# Mutating a nanobody against YukD

The target is YukD, a protein of the WXG100 secretion system (Wss) from Lachnobacterium bovis.

Target sequence: MKIIITITNPTNKVGYDIQIDNKQKISTTLKVCSENLAGLEFADRCKKIRLWDGGRLIPVEKTYDEAQIYSGSKIIVED

Starting nanobody, numbered sequentially along the chain: EVQLVESGGGLVQPGGSLRLSCVGSGRLSDFSSVGWYRQAPGQEPEFLARILSFGILVYADSVKGRFTISRDLAKSTVYLQMDYLKPEDTAVYYCNARGKSPTDEAWGQGTQVTVSS

This is the structural model for those sequences.
Amino acid sequence: MKIIITITNPTNKVGYDIQIDNKQKISTTLKVCSENLAGLEFADRCKKIRLWDGGRLIPVEKTYDEAQIYSGSKIIVED
Amino acid sequence: EVQLVESGGGLVQPGGSLRLSCVGSGRLSDFSSVGWYRQAPGQEPEFLARILSFGILVYADSVKGRFTISRDLAKSTVYLQMDYLKPEDTAVYYCNARGKSPTDEAWGQGTQVTVSS
């Protein structure tokens, strides 16, 4: 299922709206973003992401579906 | 070497729509990502949207909800659908393809979009 999320790095104030398949691993998103998006070059080294709402830490080996991440969610990556 | 050709630009009234096309001379699937940028005179290039590997689509916040990126692999073409166009969307629009190596990058020559009454 396609979902739309916001990926942000509050340290350098970058943010992107990203459409993804929720069956994909979060780590796949981070690797592809690190190769292609300014301000996210570090992202393939992240082991966890943080949800903006509630601050929950999620291991990047989970899929978005497994982590119950839905459209409209904002995730935070930090170096 | 891959060459990219943009088309579909033109003059349109505010509130109108255009669909831009980016056609590659080779297989666009041989590139890791394809995207759209624009540049108005005297300004830095602005990122708009990009198709990445694994079907990941990325949009700049400034065009969220108005622009849609898509591709047709059989035609080696990437599209940018632009809706609800505003005068501030006036610019030259470029497509860009990136390969697996940092030096594997191609730009089109651009297509002019003018939004005016």

All structures and changes in binding described here are computational predictions, and none has been checked by measurement.

## Candidate 1: p.Leu28Ile/p.Leu52Ile

The starting nanobody is the first template, the best design so far. Its Leu28, in CDR1, has no steady target contact, while Leu52, in CDR2, rests against target Val32 and Asn36. Changing both to isoleucine is predicted to destabilize the complex severely, and the template stays. No reliable binding geometry emerges. Branching nearer the backbone may fit the target helix poorly, though the two mutations are not separated.

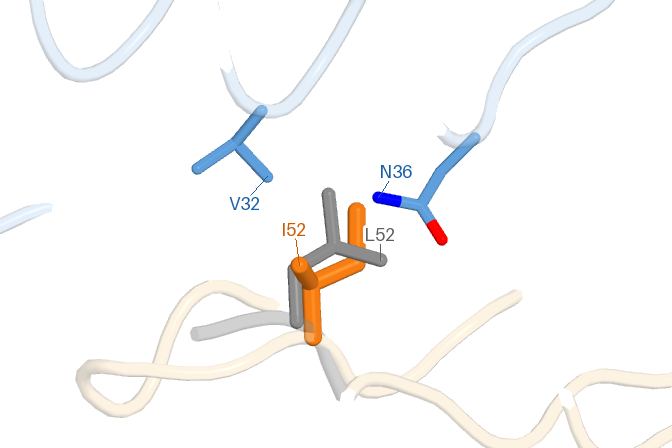
Close-up of p.Leu52Ile, with the old side chain gray, the new one orange, and target Val32 and Asn36 blue. Only one of the repeated predictions is pictured each time, with dashes for its possible hydrogen bonds; the text follows the consensus of the predictions, so the two can differ.

## Candidate 2: p.Ser53Thr/p.Ile56Val

Binder Ser53 grazes target Val32, and binder Ile56 lies against target Ile20 and Val32. With threonine and valine in their places, the modelled interface deteriorates, so neither is kept. The new contacts are uncertain, but the shorter valine may leave a hydrophobic patch underfilled.

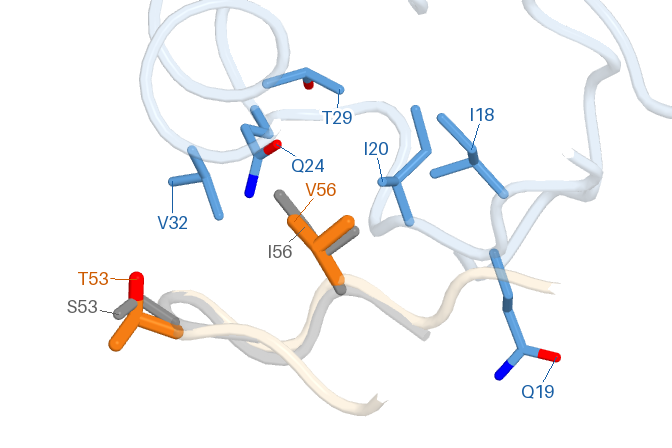
Mutations p.Ile56Val and p.Ser53Thr near target Ile20, Gln24 and Val32.

## Candidate 3: p.Phe54Tyr/p.Leu57Phe

Binder Phe54 contacts target Thr28 and Val32 and makes a backbone hydrogen bond to target Gln24. Binder Leu57 leans on target Gln19 and pairs with it backbone to backbone. These mutations are predicted to stabilize the complex, and the candidate becomes the template.

Tyr54 preserves the old contacts, while Phe57 keeps only the backbone pairing. Binder Ile56 now reaches target Gln24, and binder Arg98 loses its hydrogen bond to the backbone of target Asn36. The contacts do not clearly explain the gain.

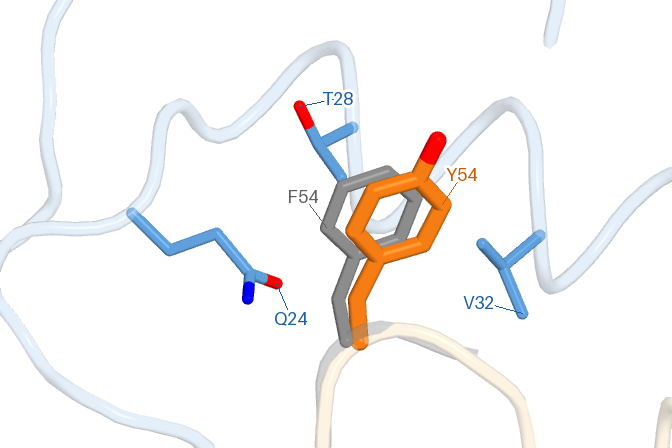
Mutation p.Phe54Tyr beside target Gln24, Thr28 and Val32.

## Candidate 4: p.Val58Leu/p.Lys100Arg

Binder Val58 sits in a hydrophobic cluster of target Tyr16, Ile18 and Leu37, whereas Lys100, in CDR3, has no lasting partner. The modelled interface deteriorates when both are enlarged, and the template stands. The nanobody cannot be placed with confidence, so this candidate alone does not show which mutation is responsible.

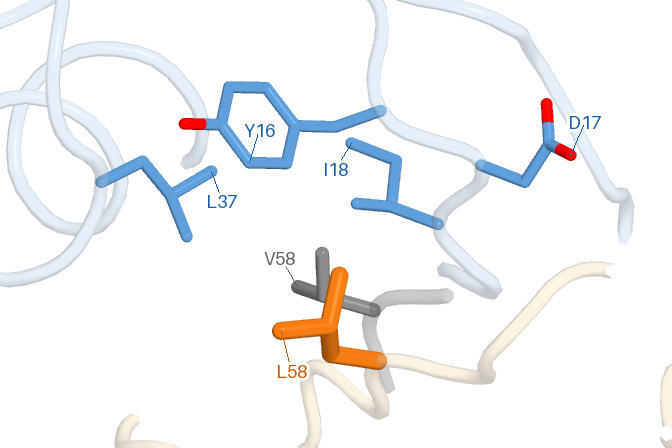
Mutation p.Val58Leu among target Tyr16, Ile18 and Leu37.

## Candidate 5: p.Val58Leu

Here leucine alone replaces the valine facing target Tyr16, Ile18 and Leu37. The mutation is predicted to destabilize the complex and is set aside. Leu58 keeps target Tyr16 and Leu37 but misses Ile18, and binder framework residue Phe47 loses target Tyr16. In this template, the longer side chain seems to shift the fit instead of tightening it.

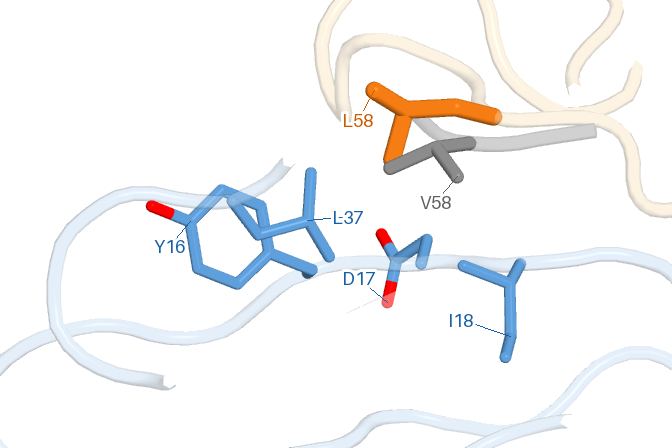
Target Tyr16, Asp17, Ile18 and Leu37 around p.Val58Leu.

## Candidate 6: p.Ser32Leu/p.Ser53Lys

Binder Ser32 makes no consistent contact, and Ser53 only brushes target Val32. Replacing both leaves the modelled interface essentially unchanged in quality, so the template is retained. Lys53 forms a salt bridge with target Glu35, while Leu32 finds no partner. An exposed ion pair may repay little more than the cost of shedding water.

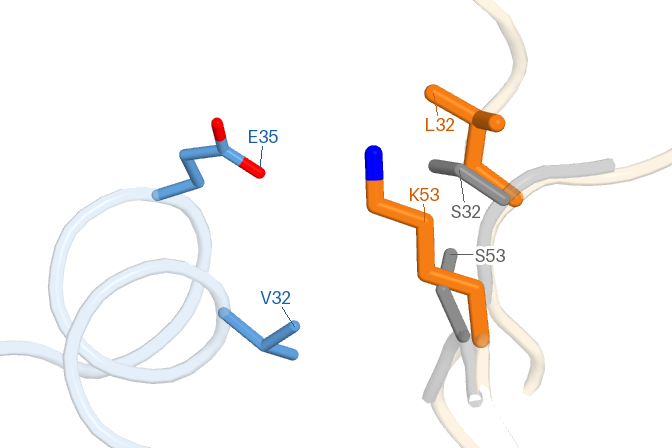
Mutations p.Ser53Lys and p.Ser32Leu with target Val32 and Glu35.

## Candidate 7: p.Gly55Ala/p.Ile56Leu/p.Phe57Tyr/p.Tyr59Trp

In CDR2, Gly55 skims target Gln19 and Ile20, and Ile56 presses on target Ile20, Gln24 and Val32. Binder Phe57 and Tyr59 pair with the backbones of target Gln19 and Asp17, respectively. The modelled interface deteriorates sharply, and all four mutations are dropped. No dependable pose remains, perhaps because reshaping Ile56 while enlarging its neighbours disturbs the pairing with the target strand.

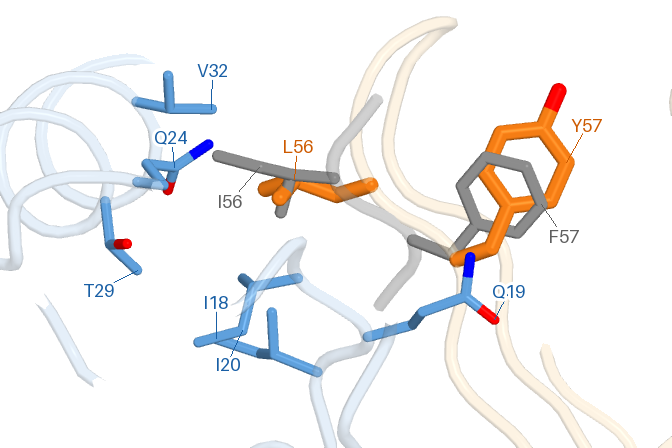
Mutations p.Ile56Leu and p.Phe57Tyr near target Gln19, Ile20 and Val32.

## Candidate 8: p.Ser32Leu/p.Phe57Ala

Binder Ser32 still lacks a steady partner, and Phe57 holds target Gln19 through its backbone only. This pair of mutations is predicted to stabilize the complex and is carried forward.

Leu32 now meets target Asn36, and Ala57 keeps the backbone bond, suggesting that the ring is dispensable. Binder Phe47 and Ile56 lose their contacts with target Tyr16 and Gln24, respectively. Since Leu32 also appears in candidate 6 without a gain, the benefit may come from alanine or from the combination.

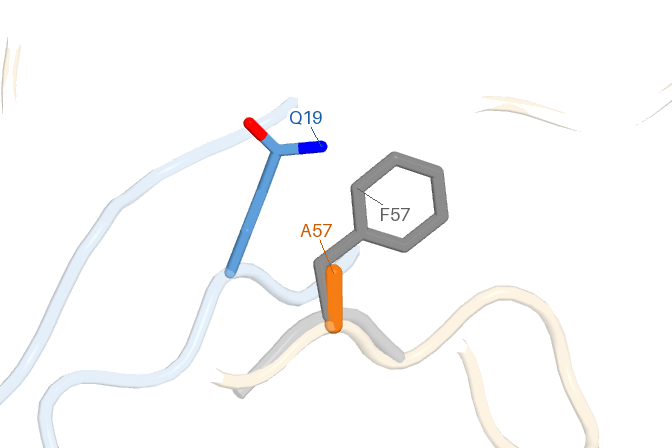
Mutation p.Phe57Ala opposite target Gln19.

## Candidate 9: p.Val58Leu

Binder Val58, still against target Tyr16, Ile18 and Leu37, becomes leucine again, now alongside Leu32 and Ala57. This time the modelled interface improves, giving a new template.

Leu58 retains the whole cluster, including the target Ile18 it misses in candidate 5. Target Asp17 loses its backbone bond with binder Tyr59 and its packing with binder Lys64. Plausibly, the smaller neighbour at 57 lets CDR2 settle differently and accommodate leucine. A mutation's effect can reverse when its background changes.

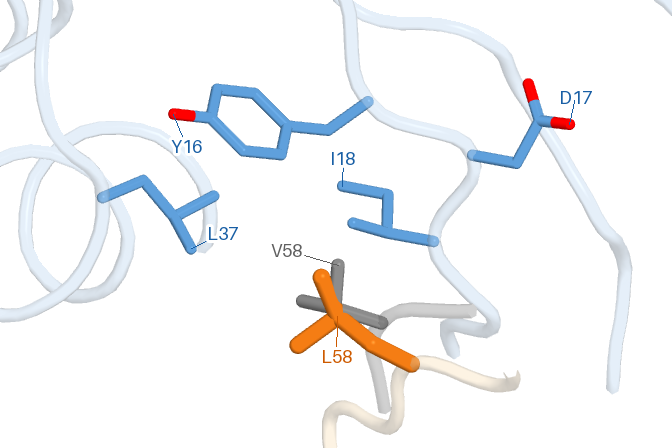
Mutation p.Val58Leu facing target Tyr16, Ile18 and Leu37.

## Candidate 10: p.Ala57Asn

Binder Ala57 pairs with the backbone of target Gln19. Asparagine here is predicted to destabilize the complex strongly, so alanine stays.

Asn57 adds a hydrogen bond to target Gln19, and binder Gly55 gains a backbone bond to target Lys2. Binder Tyr59 regains its pairing with target Asp17 and touches target Gln19. However, binder Leu58 loses target Ile18. The new polar contacts compete with water and may not compensate for lost hydrophobic packing.

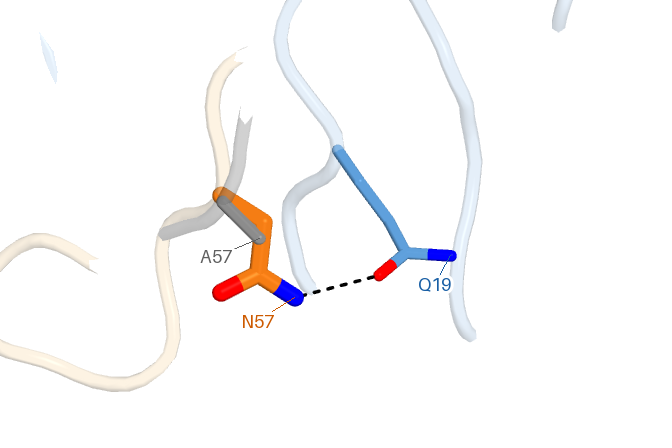
Mutation p.Ala57Asn next to target Gln19.

## Candidate 11: p.Gly55Asp/p.Lys100Arg

Binder Gly55 lies just within reach of target Lys2 and Gln19, while binder Lys100 has no stable contact. The modelled interface improves, and both mutations join the template.

Arg100 forms a salt bridge with target Glu35, and binder Ser53 settles against target Val32. Asp55 remains marginal, though its negative charge may suit target Lys2. Charge complementarity is a reasonable explanation, but neither mutation is tested alone.

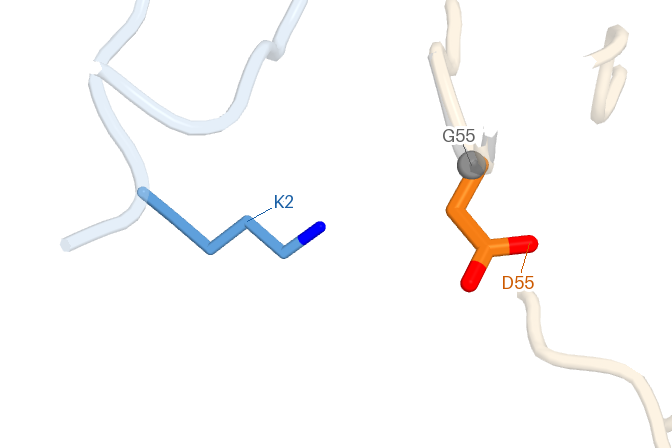
Mutation p.Gly55Asp near target Lys2.

## Candidate 12: p.Phe31Tyr/p.Val34Leu/p.Ser53Lys/p.Tyr54Gln

Phe31 and Val34, in CDR1, make no persistent target contact. Binder Ser53 and Tyr54 both touch target Val32, and Tyr54 also engages target Thr28 and Gln24. Together the mutations are predicted to stabilize the complex, and all are adopted.

Lys53 and Gln54 keep their predecessors' contacts, so position 54 apparently needs no ring. Tyr31 and Leu34 stay off the interface. Binder Ile56 gains target Ile18 and Gln24, hinting at a better seated loop, though no single mutation can be credited.

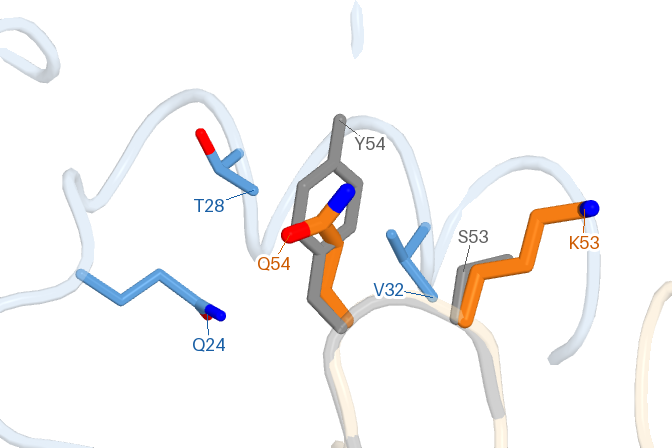
Mutations p.Tyr54Gln and p.Ser53Lys with target Gln24, Thr28 and Val32.

## Candidate 13: p.Leu32Lys/p.Ala57Gly

In this template, binder Leu32 rests on target Glu35, and binder Ala57 pairs with target Gln19. The modelled interface deteriorates markedly, and the candidate is discarded.

Lys32 hydrogen-bonds to the backbone of target Glu35 and touches target Asn36. Gly57 keeps its pairing, and binder Tyr59 recovers its own with target Asp17. As in candidate 10, binder Leu58 loses target Ile18, possibly because flexible glycine positions it less well.

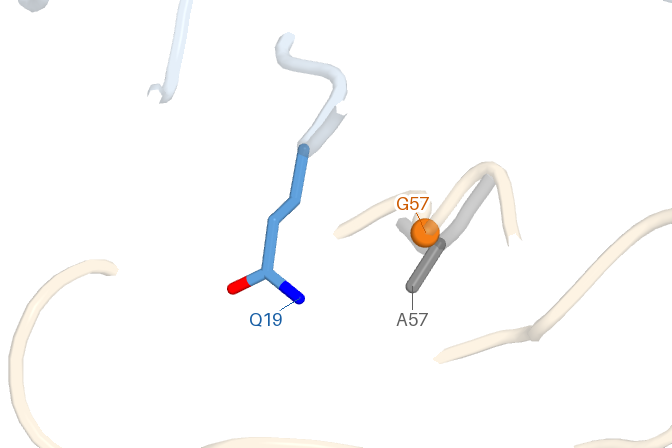
Mutation p.Ala57Gly across from target Gln19.

## Candidate 14: p.Leu52Ile/p.Asp55Glu/p.Ile56Gly/p.Arg100Lys

Binder Leu52 covers target Val32 and Asn36, while Ile56 nestles among target Ile18, Ile20, Gln24, Thr29 and Val32. Binder Asp55 grazes target Lys2 and Gln19, and Arg100 bridges to target Glu35. The combination is predicted to destabilize the complex greatly and is not kept. No trustworthy pose results. Removing the central Ile56 side chain is a likely cause, although the other mutations may contribute.

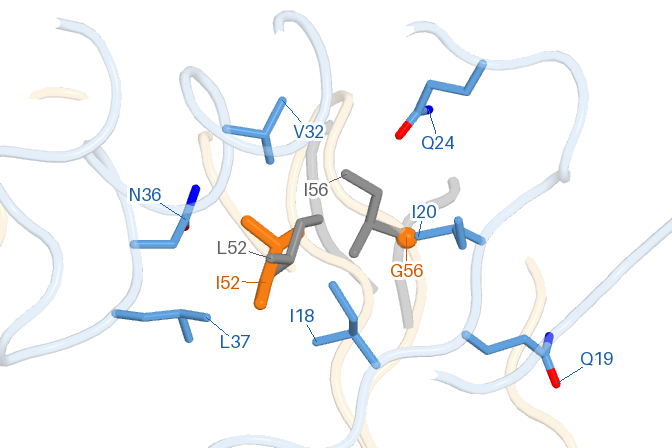
Mutations p.Ile56Gly and p.Leu52Ile, overlaid on the template's pose, with target Ile18, Ile20, Val32 and Asn36.

## Candidate 15: p.Lys53Gly/p.Tyr59Glu

Binder Lys53 lies against target Val32, and Tyr59 lightly touches target Gln19. The modelled interface deteriorates steeply, leaving the template in place. Gly53 scarcely reaches target Val32, and Glu59 just brushes target Asp17. Both lost packing and repulsion between the carboxylates could be involved.

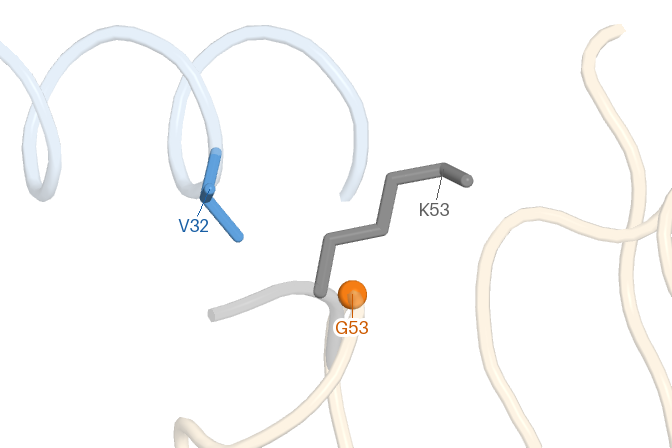
Mutation p.Lys53Gly beside target Val32.

## Candidate 16: p.Leu32Ser/p.Lys53Arg

Binder Leu32 and Lys53 lean on the target helix at Glu35 and Val32, respectively. Exchanging them for serine and arginine is predicted to destabilize the complex, so the template holds. Ser32 only skims target Asn36, and Arg53 only skims target Val32. Looser packing along the helix probably accounts for the loss.

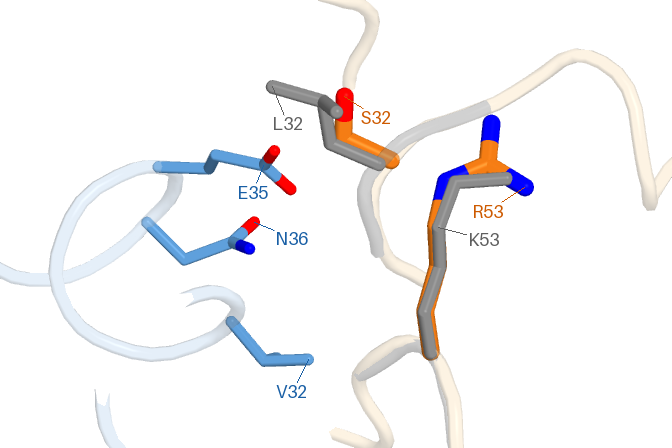
Mutations p.Lys53Arg and p.Leu32Ser along target Val32, Glu35 and Asn36.

## Candidate 17: p.Leu52Val

Valine replaces the binder leucine that spans target Val32 and Asn36. The modelled interface deteriorates drastically, and leucine is retained. The model finds no convincing placement. Valine, like the isoleucine of candidates 1 and 14, branches at its beta carbon, which suggests that this site needs leucine's shape as well as its hydrophobicity.

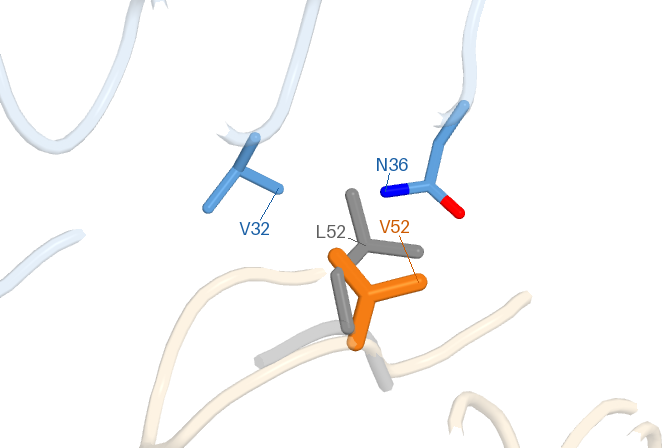
Mutation p.Leu52Val facing target Val32 and Asn36.

## Candidate 18: p.Ser33His/p.Ile56Asn

Binder Ser33 is in faint contact with target Asn36, and Ile56 sits among target Ile18, Ile20, Gln24, Thr29 and Val32. The pair is predicted to destabilize the complex severely and is rejected. The resulting geometry is uncertain. Burying an amide in a largely nonpolar site is probably costly, and histidine may crowd the helix.

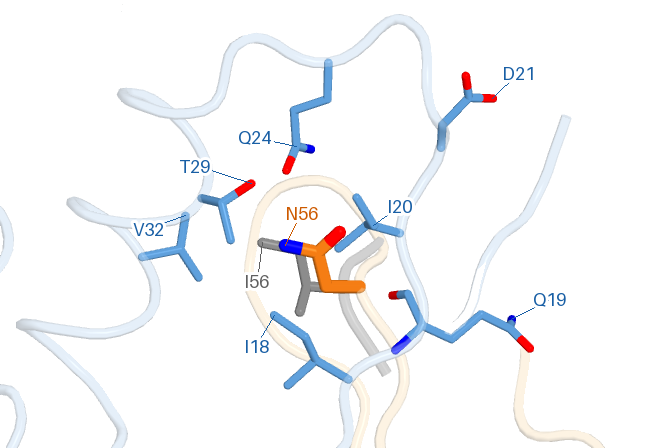
Mutation p.Ile56Asn, overlaid on the template's pose, among target Ile18, Ile20, Thr29 and Val32.

## The final design

Candidate 12 is the best overall, with a modelled interface that is confidently placed and greatly improved over the start. It carries p.Phe31Tyr/p.Ser32Leu/p.Val34Leu/p.Ser53Lys/p.Phe54Gln/p.Gly55Asp/p.Leu57Ala/p.Val58Leu/p.Lys100Arg.

Final sequence: EVQLVESGGGLVQPGGSLRLSCVGSGRLSDYLSLGWYRQAPGQEPEFLARILKQDIALYADSVKGRFTISRDLAKSTVYLQMDYLKPEDTAVYYCNARGRSPTDEAWGQGTQVTVSS

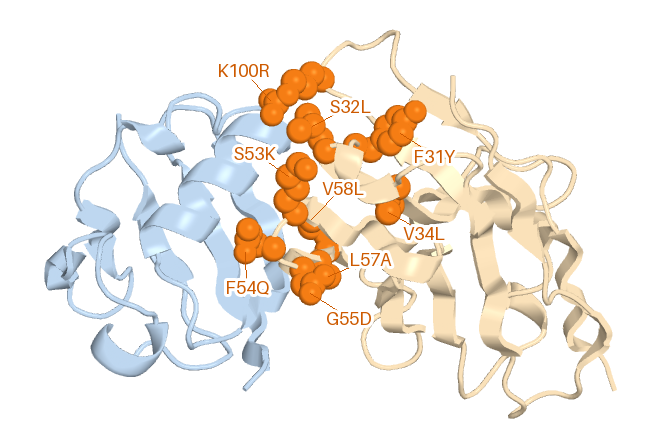
The final complex, with the target pale blue, the binder pale orange, and side chains that differ from the start as orange spheres.

## What YukD wants from a binder

The predictions favor a hydrophobic CDR2 core spanning the target's strand and helix. Binder Leu52 covers target Val32 and Asn36, binder Ile56 fills the site around target Ile18, Ile20 and Val32, and binder Leu58 meets target Tyr16, Ile18 and Leu37. Leucine at 58 is favored only once the binder carries Leu32 and Ala57, whose backbone pairs with target Gln19.

Around this core, the models favor side chains long enough to lie against the helix, as binder Leu32, Lys53 and Gln54 do. Binder Arg100 and Lys64 supply positive partners for target Glu35 and Asp17.

The predictions argue against beta-branched residues at binder position 52 and asparagine at 57. With less certainty, because these mutations come in combinations, they also disfavor replacing Ile56, glycine at 53 or 57, and an acid at 59. Extra hydrogen bonds appear to be a poor trade for lost packing against target Ile18.